The target was a bacterial DUF1330 domain-containing protein, with this sequence: MSAYIIADTHITNPQIYDEYKRQVAPLIAKFGGRFLVRGGHHELLEGSLPVQRLVVIEFPSMQVLKDWYHSPEYAPLLAMRQPAATDHLIAVEGC

The starting design was a 63-residue minibinder: QSLEEEIVEFWARMLGVSKEEARRRIEEAAGPKKDELAERALEKSRKYGYSPALWFYALVRQQ

Computed backbone of the complex, before any changes:
Amino acid sequence: MSAYIIADTHITNPQIYDEYKRQVAPLIAKFGGRFLVRGGHHELLEGSLPVQRLVVIEFPSMQVLKDWYHSPEYAPLLAMRQPAATDHLIAVEGC
Amino acid sequence: QSLEEEIVEFWARMLGVSKEEARRRIEEAAGPKKDELAERALEKSRKYGYSPALWFYALVRQQ
Repeated sequence: MSAYIIADTHITNPQIYDEYKRQVAPLIAKFGGRFLVRGGHHELLEGSLPVQRLVVIEFPSMQVLKDWYHSPEYAPLLAMRQPAATDHLIAVEGC
Repeated sequence: QSLEEEIVEFWARMLGVSKEEARRRIEEAAGPKKDELAERALEKSRKYGYSPALWFYALVRQQ
């Protein structure tokens, strides 16, 4: 059962965030994750959903997603990302 | 270049401050654990990759 990171990011330091983006992609791939959305254009069709930069990452399972998020390899990238952006980030199980 | 100087340069860049201010903030954040955290950062860098300066930054933020 796939699981998904869904993130809304407001970038405050674009230079550092670009470095984060380069470094995190191979790590996510190593854990079997793949980007489905990575800052693509979005349009509001109904209601209110105030997002800025949307990221969706698919992982093979919730356990693998959590293993990546809590991995020693992700910890320094998380430390790089947090001062460079304001993030809202959830993990959600798919069907 | 020494590990200490690499750490100072990294902190200056991440925080957008001078090297002098970065040294002060490193001492405030790490204090007496500075040498221990630097040694751990070197080991983590060898084991997991990334620079030791990035690891030092991450380790300080976790304590």

The site spanned two helical stretches of the target, one bearing I16 and Q23 and the other P76, L77, A79 and M80, along with the loop residues P72 and E73. Binder M14, on helix 1, lay against target I16 and M80, while Y48, on helix 3, covered P72 and E73. The binder's loop residue Y50 met Q23, E73, P76 and L77 and hydrogen-bonded to the E73 backbone. From helix 4, L54, W55 and A58 gathered around target P76, Y57 and R61 met A79, and R61 hydrogen-bonded to Q82.

All structures and binding changes described here came from computation, not experiment. Edits always refer to the binder, and each round was compared with the parent, the best design up to then.

## Round 1: positions 48, 50 and 57

Y48K, Y50M and Y57I together decreased predicted affinity. No reliable pose emerged, so the new contacts were unknown. The three tyrosines had covered the target from P72 to A79, and losing their broad rings may have cost surface contact, though no single edit could be blamed.

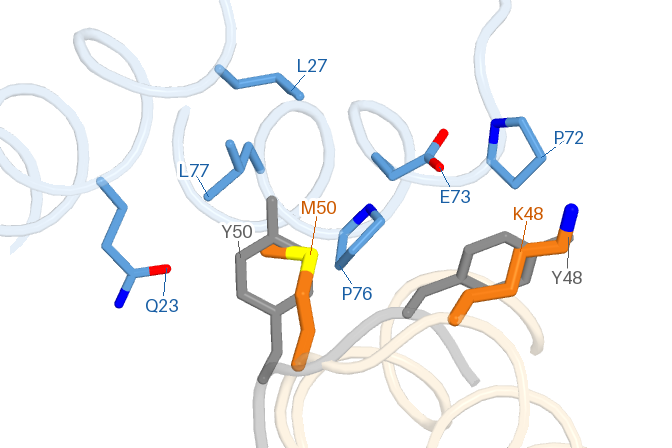
Y50M and Y48K near target P72, E73, P76 and L77, with old side chains gray, new ones orange and target residues blue. Throughout, dashed lines are the polar contacts of just the one model drawn; the text goes by what most predictions agree on, which may be fewer bonds.

## Round 2: positions 58 and 62

With A58S and Q62R, predicted affinity was higher, and this design became the parent. On helix 4, serine kept alanine's contact with target P76, and arginine only grazed A75, as glutamine had. Binder R13 gained a contact with target I16, but the edited positions offered no clear explanation.

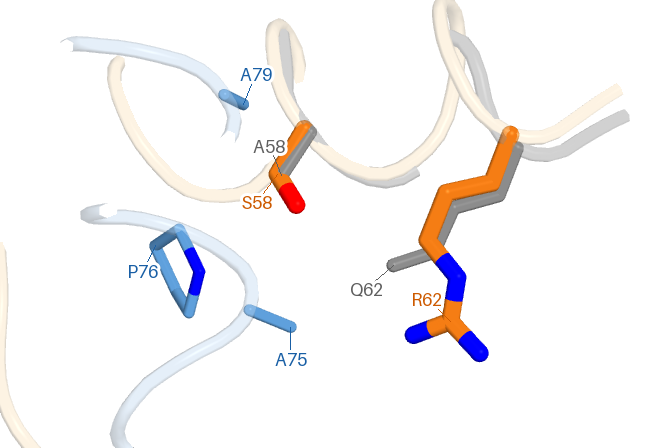
A58S and Q62R beside target A75, P76 and A79.

## Round 3: positions 48, 50 and 62

Y48W, Y50F and R62Q lowered predicted affinity sharply. The edits enlarged the ring over target P72 and E73, removed the hydroxyl that bonded to the E73 backbone, and undid the recent arginine. Without a dependable pose, their effects could not be separated.

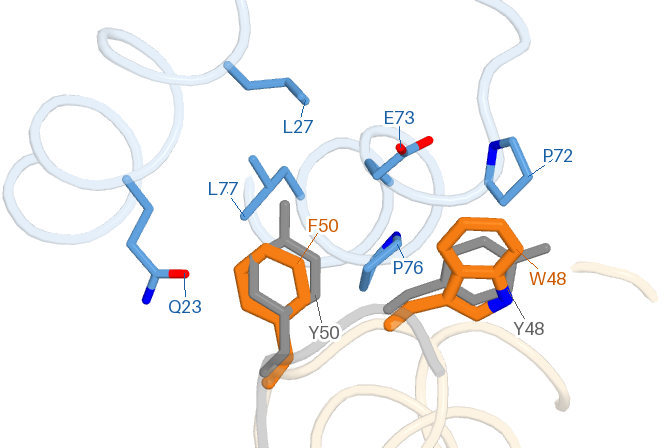
Y50F and Y48W with target Q23, P72, E73, P76 and L77.

## Round 4: positions 50 and 55

Pairing Y50F with W55F also gave much lower predicted affinity, and the binder could not be placed reliably. Both original rings had touched target P76. Proline sits well against aromatic faces, so shrinking the tryptophan while losing the hydrogen bond to E73 may have loosened that cluster.

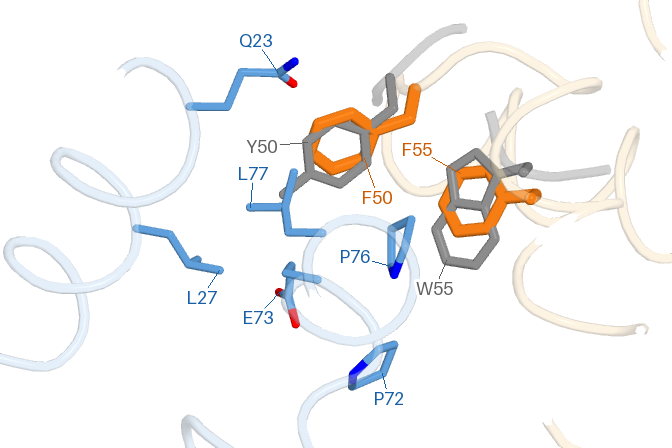
Y50F and W55F near target E73, P76 and L77.

## Round 5: position 50

Y50F alone decreased predicted affinity. Phenylalanine retained the contacts with target E73, P76 and L77 and also reached Q23, but it could not hydrogen-bond to the E73 backbone. A salt bridge from binder R13 to target E19 disappeared too. The hydroxyl therefore seemed useful in this parent, although the ring could occupy the site without it.

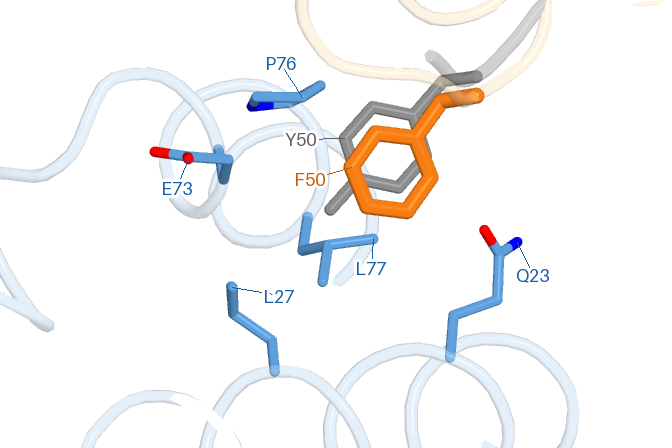
Y50F among target Q23, L27, E73, P76 and L77.

## Round 6: positions 13 and 58

After R13E and S58N, predicted affinity fell steeply, with no trustworthy pose. R13 had touched target I16 and paired with E19, so a glutamate there would probably face a like charge. Asparagine also added polar bulk next to target P76, and either edit might have been responsible.

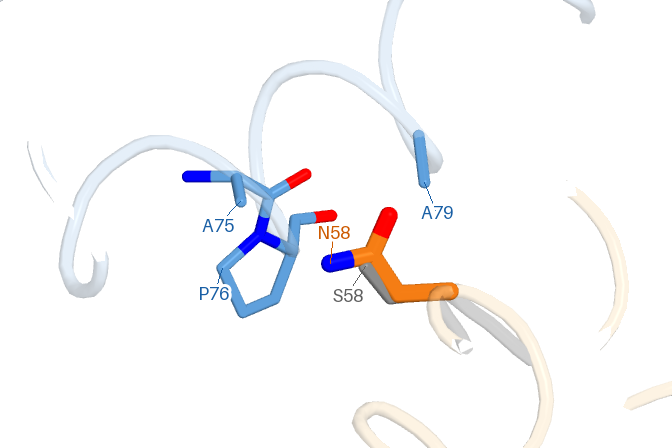
S58N by target A75, P76 and A79, with the variant laid onto the earlier design's pose.

## Round 7: positions 14, 54 and 58

M14V, L54I and S58V gave lower predicted affinity and an uncertain pose. The old residues had met target I16, M80 and P76. The replacements were all hydrophobic, but each branches at the beta carbon, which suits helices less well and may have fitted this surface poorly.

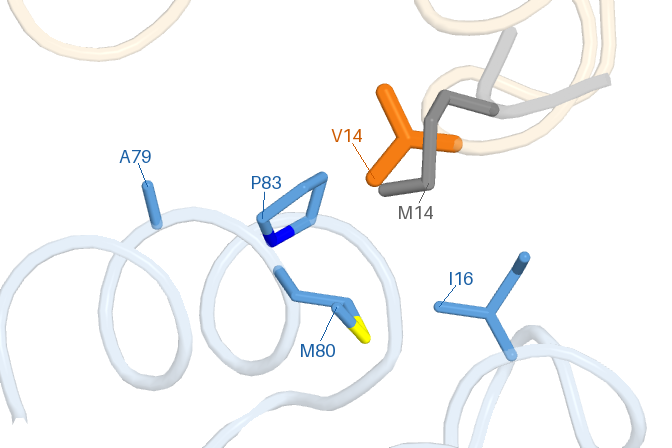
M14V near target I16, A79, M80 and P83.

## Round 8: position 10

F10Y by itself caused a large decrease in predicted affinity. F10, on helix 1, had made no persistent contact with the target, and the tyrosine variant had no reliable pose. The contacts did not explain why one added hydroxyl mattered so much.

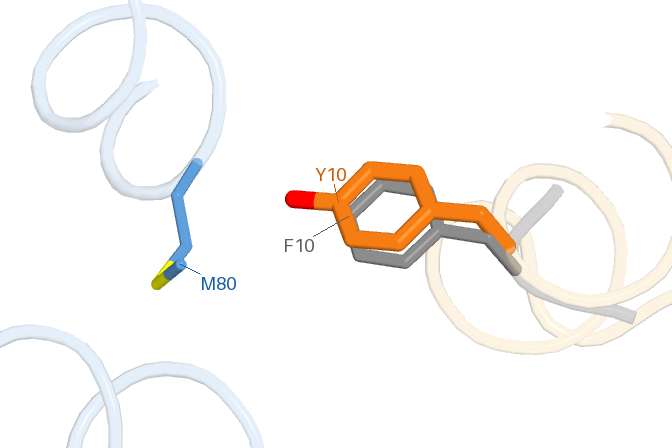
F10Y shown with target M80.

## Round 9: positions 10, 14 and 58

When F10Y came with M14L and S58A, predicted affinity increased, and all three were carried forward. Y10 now rested against target E19 and hydrogen-bonded to it, a natural pairing of hydroxyl and carboxylate. L14 touched I16 and E19, where methionine had touched I16 and M80, and A58 stayed against P76.

Elsewhere, binder R13 left target I16, made a backbone hydrogen bond with Q15 and came near the like-charged R22. Binder L54 traded P76 for Q23, and Y57 lost A79. Given round 8, the tyrosine apparently needed one or both accompanying edits, perhaps to seat helix 1 differently.

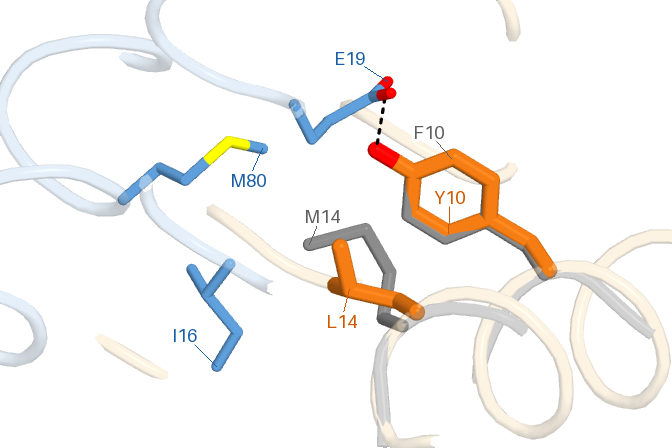
M14L and F10Y with target I16, E19 and M80, the old binder laid onto the new pose.

## Round 10: positions 14 and 50

Predicted affinity was far lower with L14M and Y50F, and no pose was convincing. The edits removed the leucine against target I16 and E19 and the hydrogen bond to E73. As in round 8, Y10 was paired with M14, which hinted that it depended on leucine, although Y50F confounded the comparison.

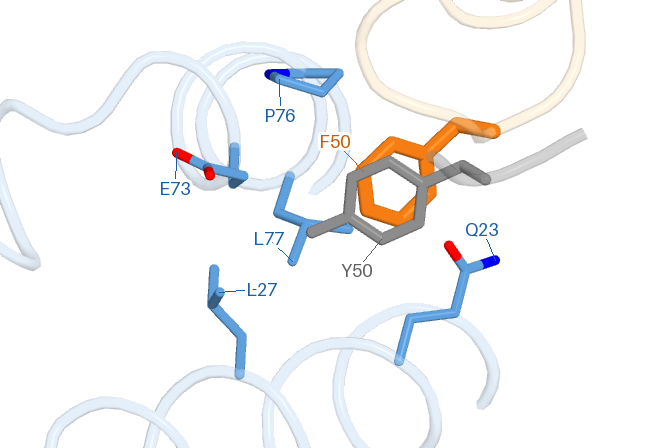
Y50F beside target Q23, E73, P76 and L77.

## Round 11: positions 14 and 58

L14N with A58W greatly decreased predicted affinity and left the pose unresolved. Asparagine put a polar group where leucine had met the hydrophobic target I16. Tryptophan was probably too large for the space alanine filled beside P76, but neither edit was tried alone.

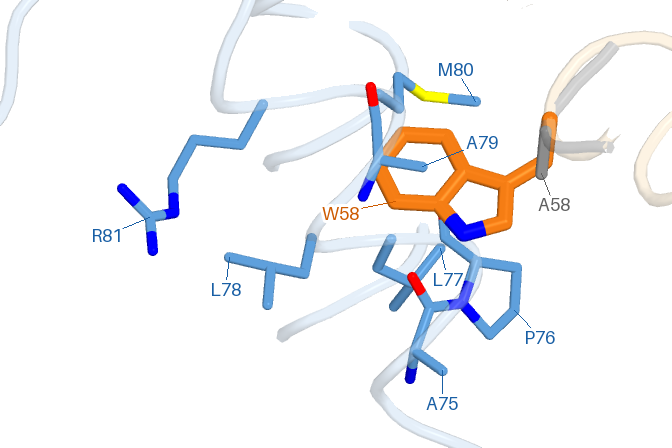
A58W against target residues A75 to R81, with the variant laid onto the earlier design's pose.

## Round 12: positions 48 and 50

Y48H and Y50F resulted in lower predicted affinity. The smaller histidine kept target P72 but lost E73, while F50 again added Q23 and gave up the backbone hydrogen bond. Binder R61 gained a contact with target P83. The hold on E73 had thinned at both edited positions, which plausibly explained the decrease.

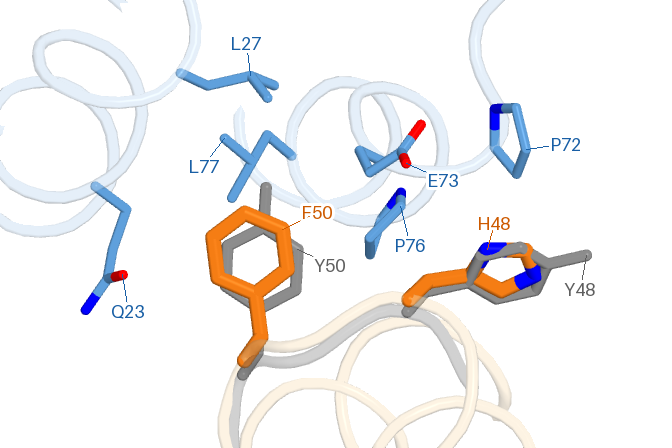
Y50F and Y48H around target P72, E73, P76 and L77.

## Round 13: position 61

R61L increased predicted affinity, making this variant the parent. Arginine, on helix 4, had only brushed target A79 and P83, and leucine brushed those and M80. All three are nonpolar, so leucine may have suited them better than a charged group, though such light contacts were weak evidence.

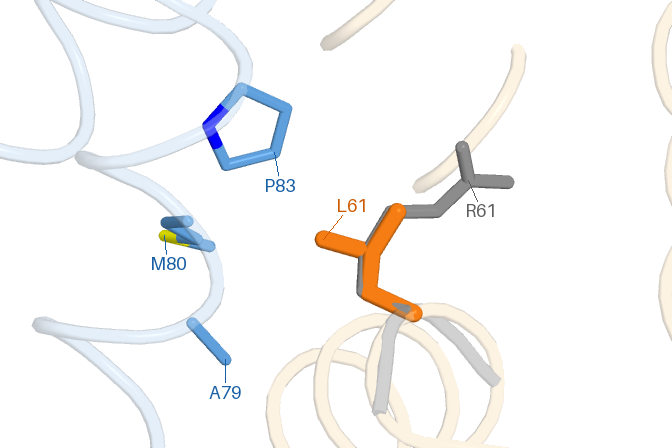
R61L next to target A79, M80 and P83.

## Round 14: positions 54 and 61

A large drop in predicted affinity followed L54K and L61Y, and the complex could not be modelled with confidence. L54 had nestled among target Q23, L77 and M80, a largely hydrophobic spot where burying lysine's charge would probably be costly. The bulkier tyrosine near A79 and P83 may also have contributed.

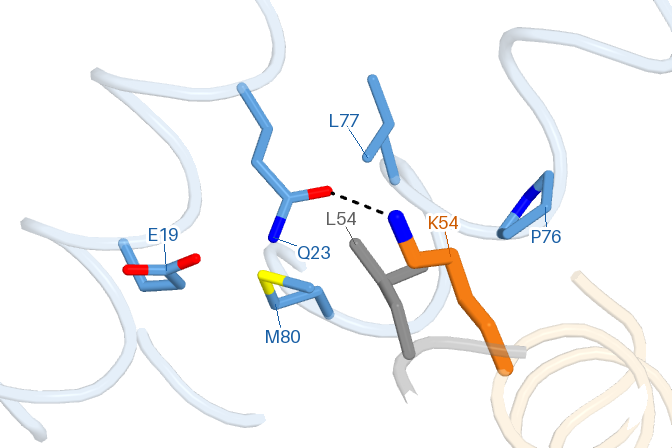
L54K among target E19, Q23, P76, L77 and M80.

## Round 15: position 10

Y10S made predicted affinity much lower. Serine had no lasting target contact, so both the hydrogen bond and the ring contact with E19 were gone. Binder L15 also lost target I16, L54 lost Q23, and R13 moved away from R22. A hydroxyl evidently was not enough without the long aromatic side chain to deliver it.

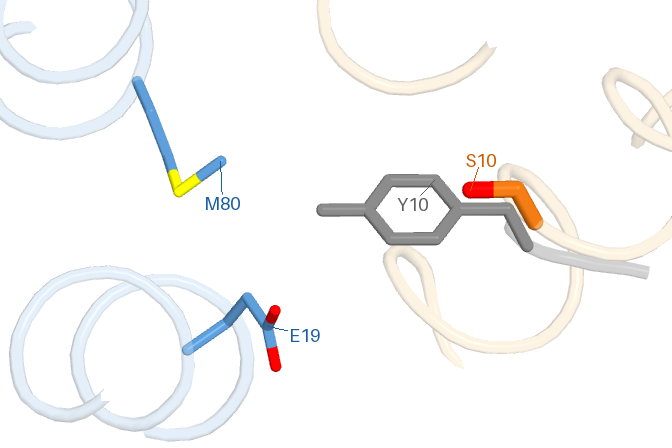
Y10S with target E19 and M80.

## Round 16: positions 14, 15 and 48

With L14P, L15F and Y48K, predicted affinity decreased greatly, and no credible pose remained. Both leucines had touched target I16, and proline probably distorted helix 1 because it lacks a backbone NH. Lysine also removed the ring over P72 and E73, so the cause remained ambiguous.

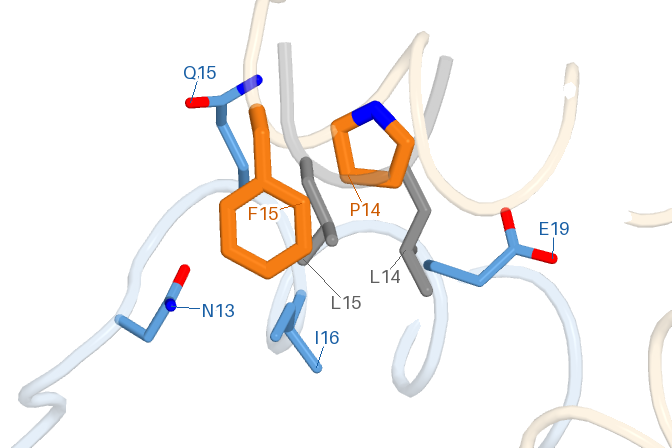
L14P and L15F near target Q15, I16 and E19, with the variant laid onto the earlier design's pose.

## Round 17: positions 50, 61 and 62

Y50G, L61A and R62N left predicted affinity far below the parent's, again without a reliable pose. Glycine removed the whole side chain that had met target E73, P76 and L77. The other edits shortened two residues near A79, so lost surface contact was a likely shared cause.

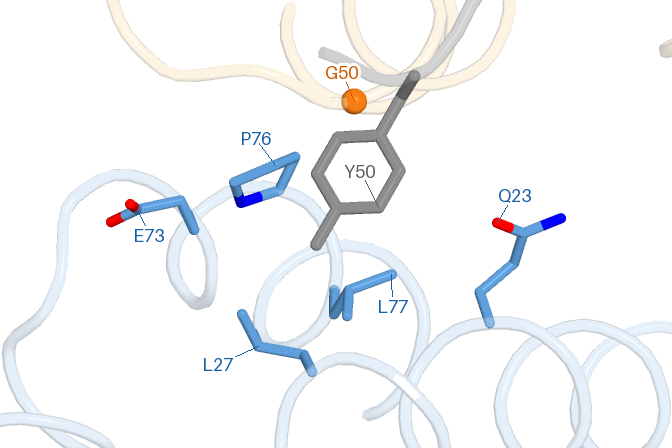
Y50G beside target Q23, L27, E73, P76 and L77.

## Round 18: positions 48 and 50

Y48W with Y50F gave higher predicted affinity, and both were kept. Tryptophan held both target P72 and E73, unlike the histidine of round 12. F50 touched Q23, E73, P76 and L77 without the hydrogen bond, and the larger ring at 48 may have compensated. The same pair had fared very poorly in round 3, alongside R62Q and in an earlier parent, so its benefit appeared to depend on context.

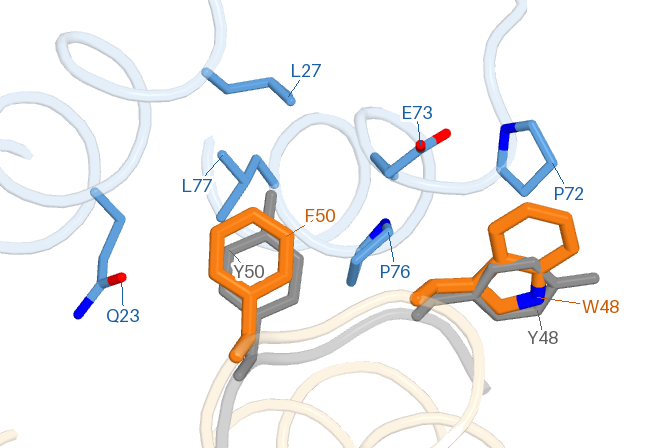
Y50F and Y48W against target Q23, P72, E73, P76 and L77.

## What the target wants from a binder

The round 18 design was the best overall, with a confidently modelled interface and much higher predicted affinity than the start. It carried F10Y, M14L, Y48W, Y50F, R61L and Q62R, with position 58 back to alanine.

Its sequence was: QSLEEEIVEYWARLLGVSKEEARRRIEEAAGPKKDELAERALEKSRKWGFSPALWFYALVLRQ

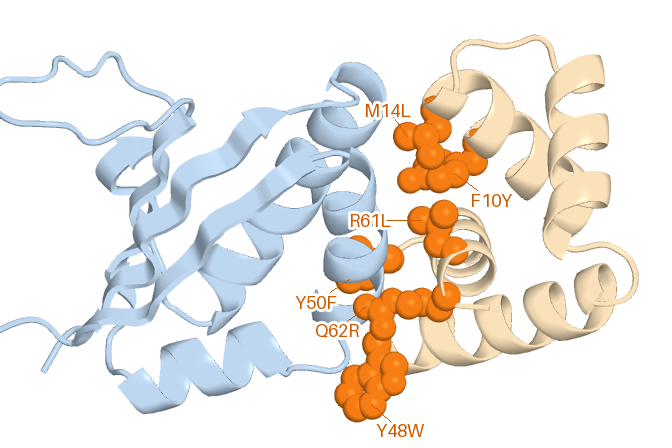
The whole final complex, with the target pale blue, the binder pale orange and side chains that differ from the start as orange spheres.

On binder helix 1, the predictions favor tyrosine at 10 to reach target E19, accompanied by leucine at 14 against I16 and E19, with R13 making a backbone hydrogen bond to Q15. They favor a large aromatic at 48 over target P72 and E73, and another ring at 50 against Q23, E73, P76 and L77. Phenylalanine was favored there only together with W48 in the last parent; otherwise the designs with tyrosine fared better.

On helix 4, the predictions favor leucine at 54 among target Q23, P76, L77 and M80, with W55 and a small residue at 58 against P76, and Y57 against M80. At the edge, they favor leucine at 61 and retain arginine at 62 beside A79.

They disfavor a short side chain at 10 and, less certainly because the edits came in groups, an acid at 13, a polar residue or proline at 14, a charge at 54, bulk at 58 and loss of the rings at 48 and 50.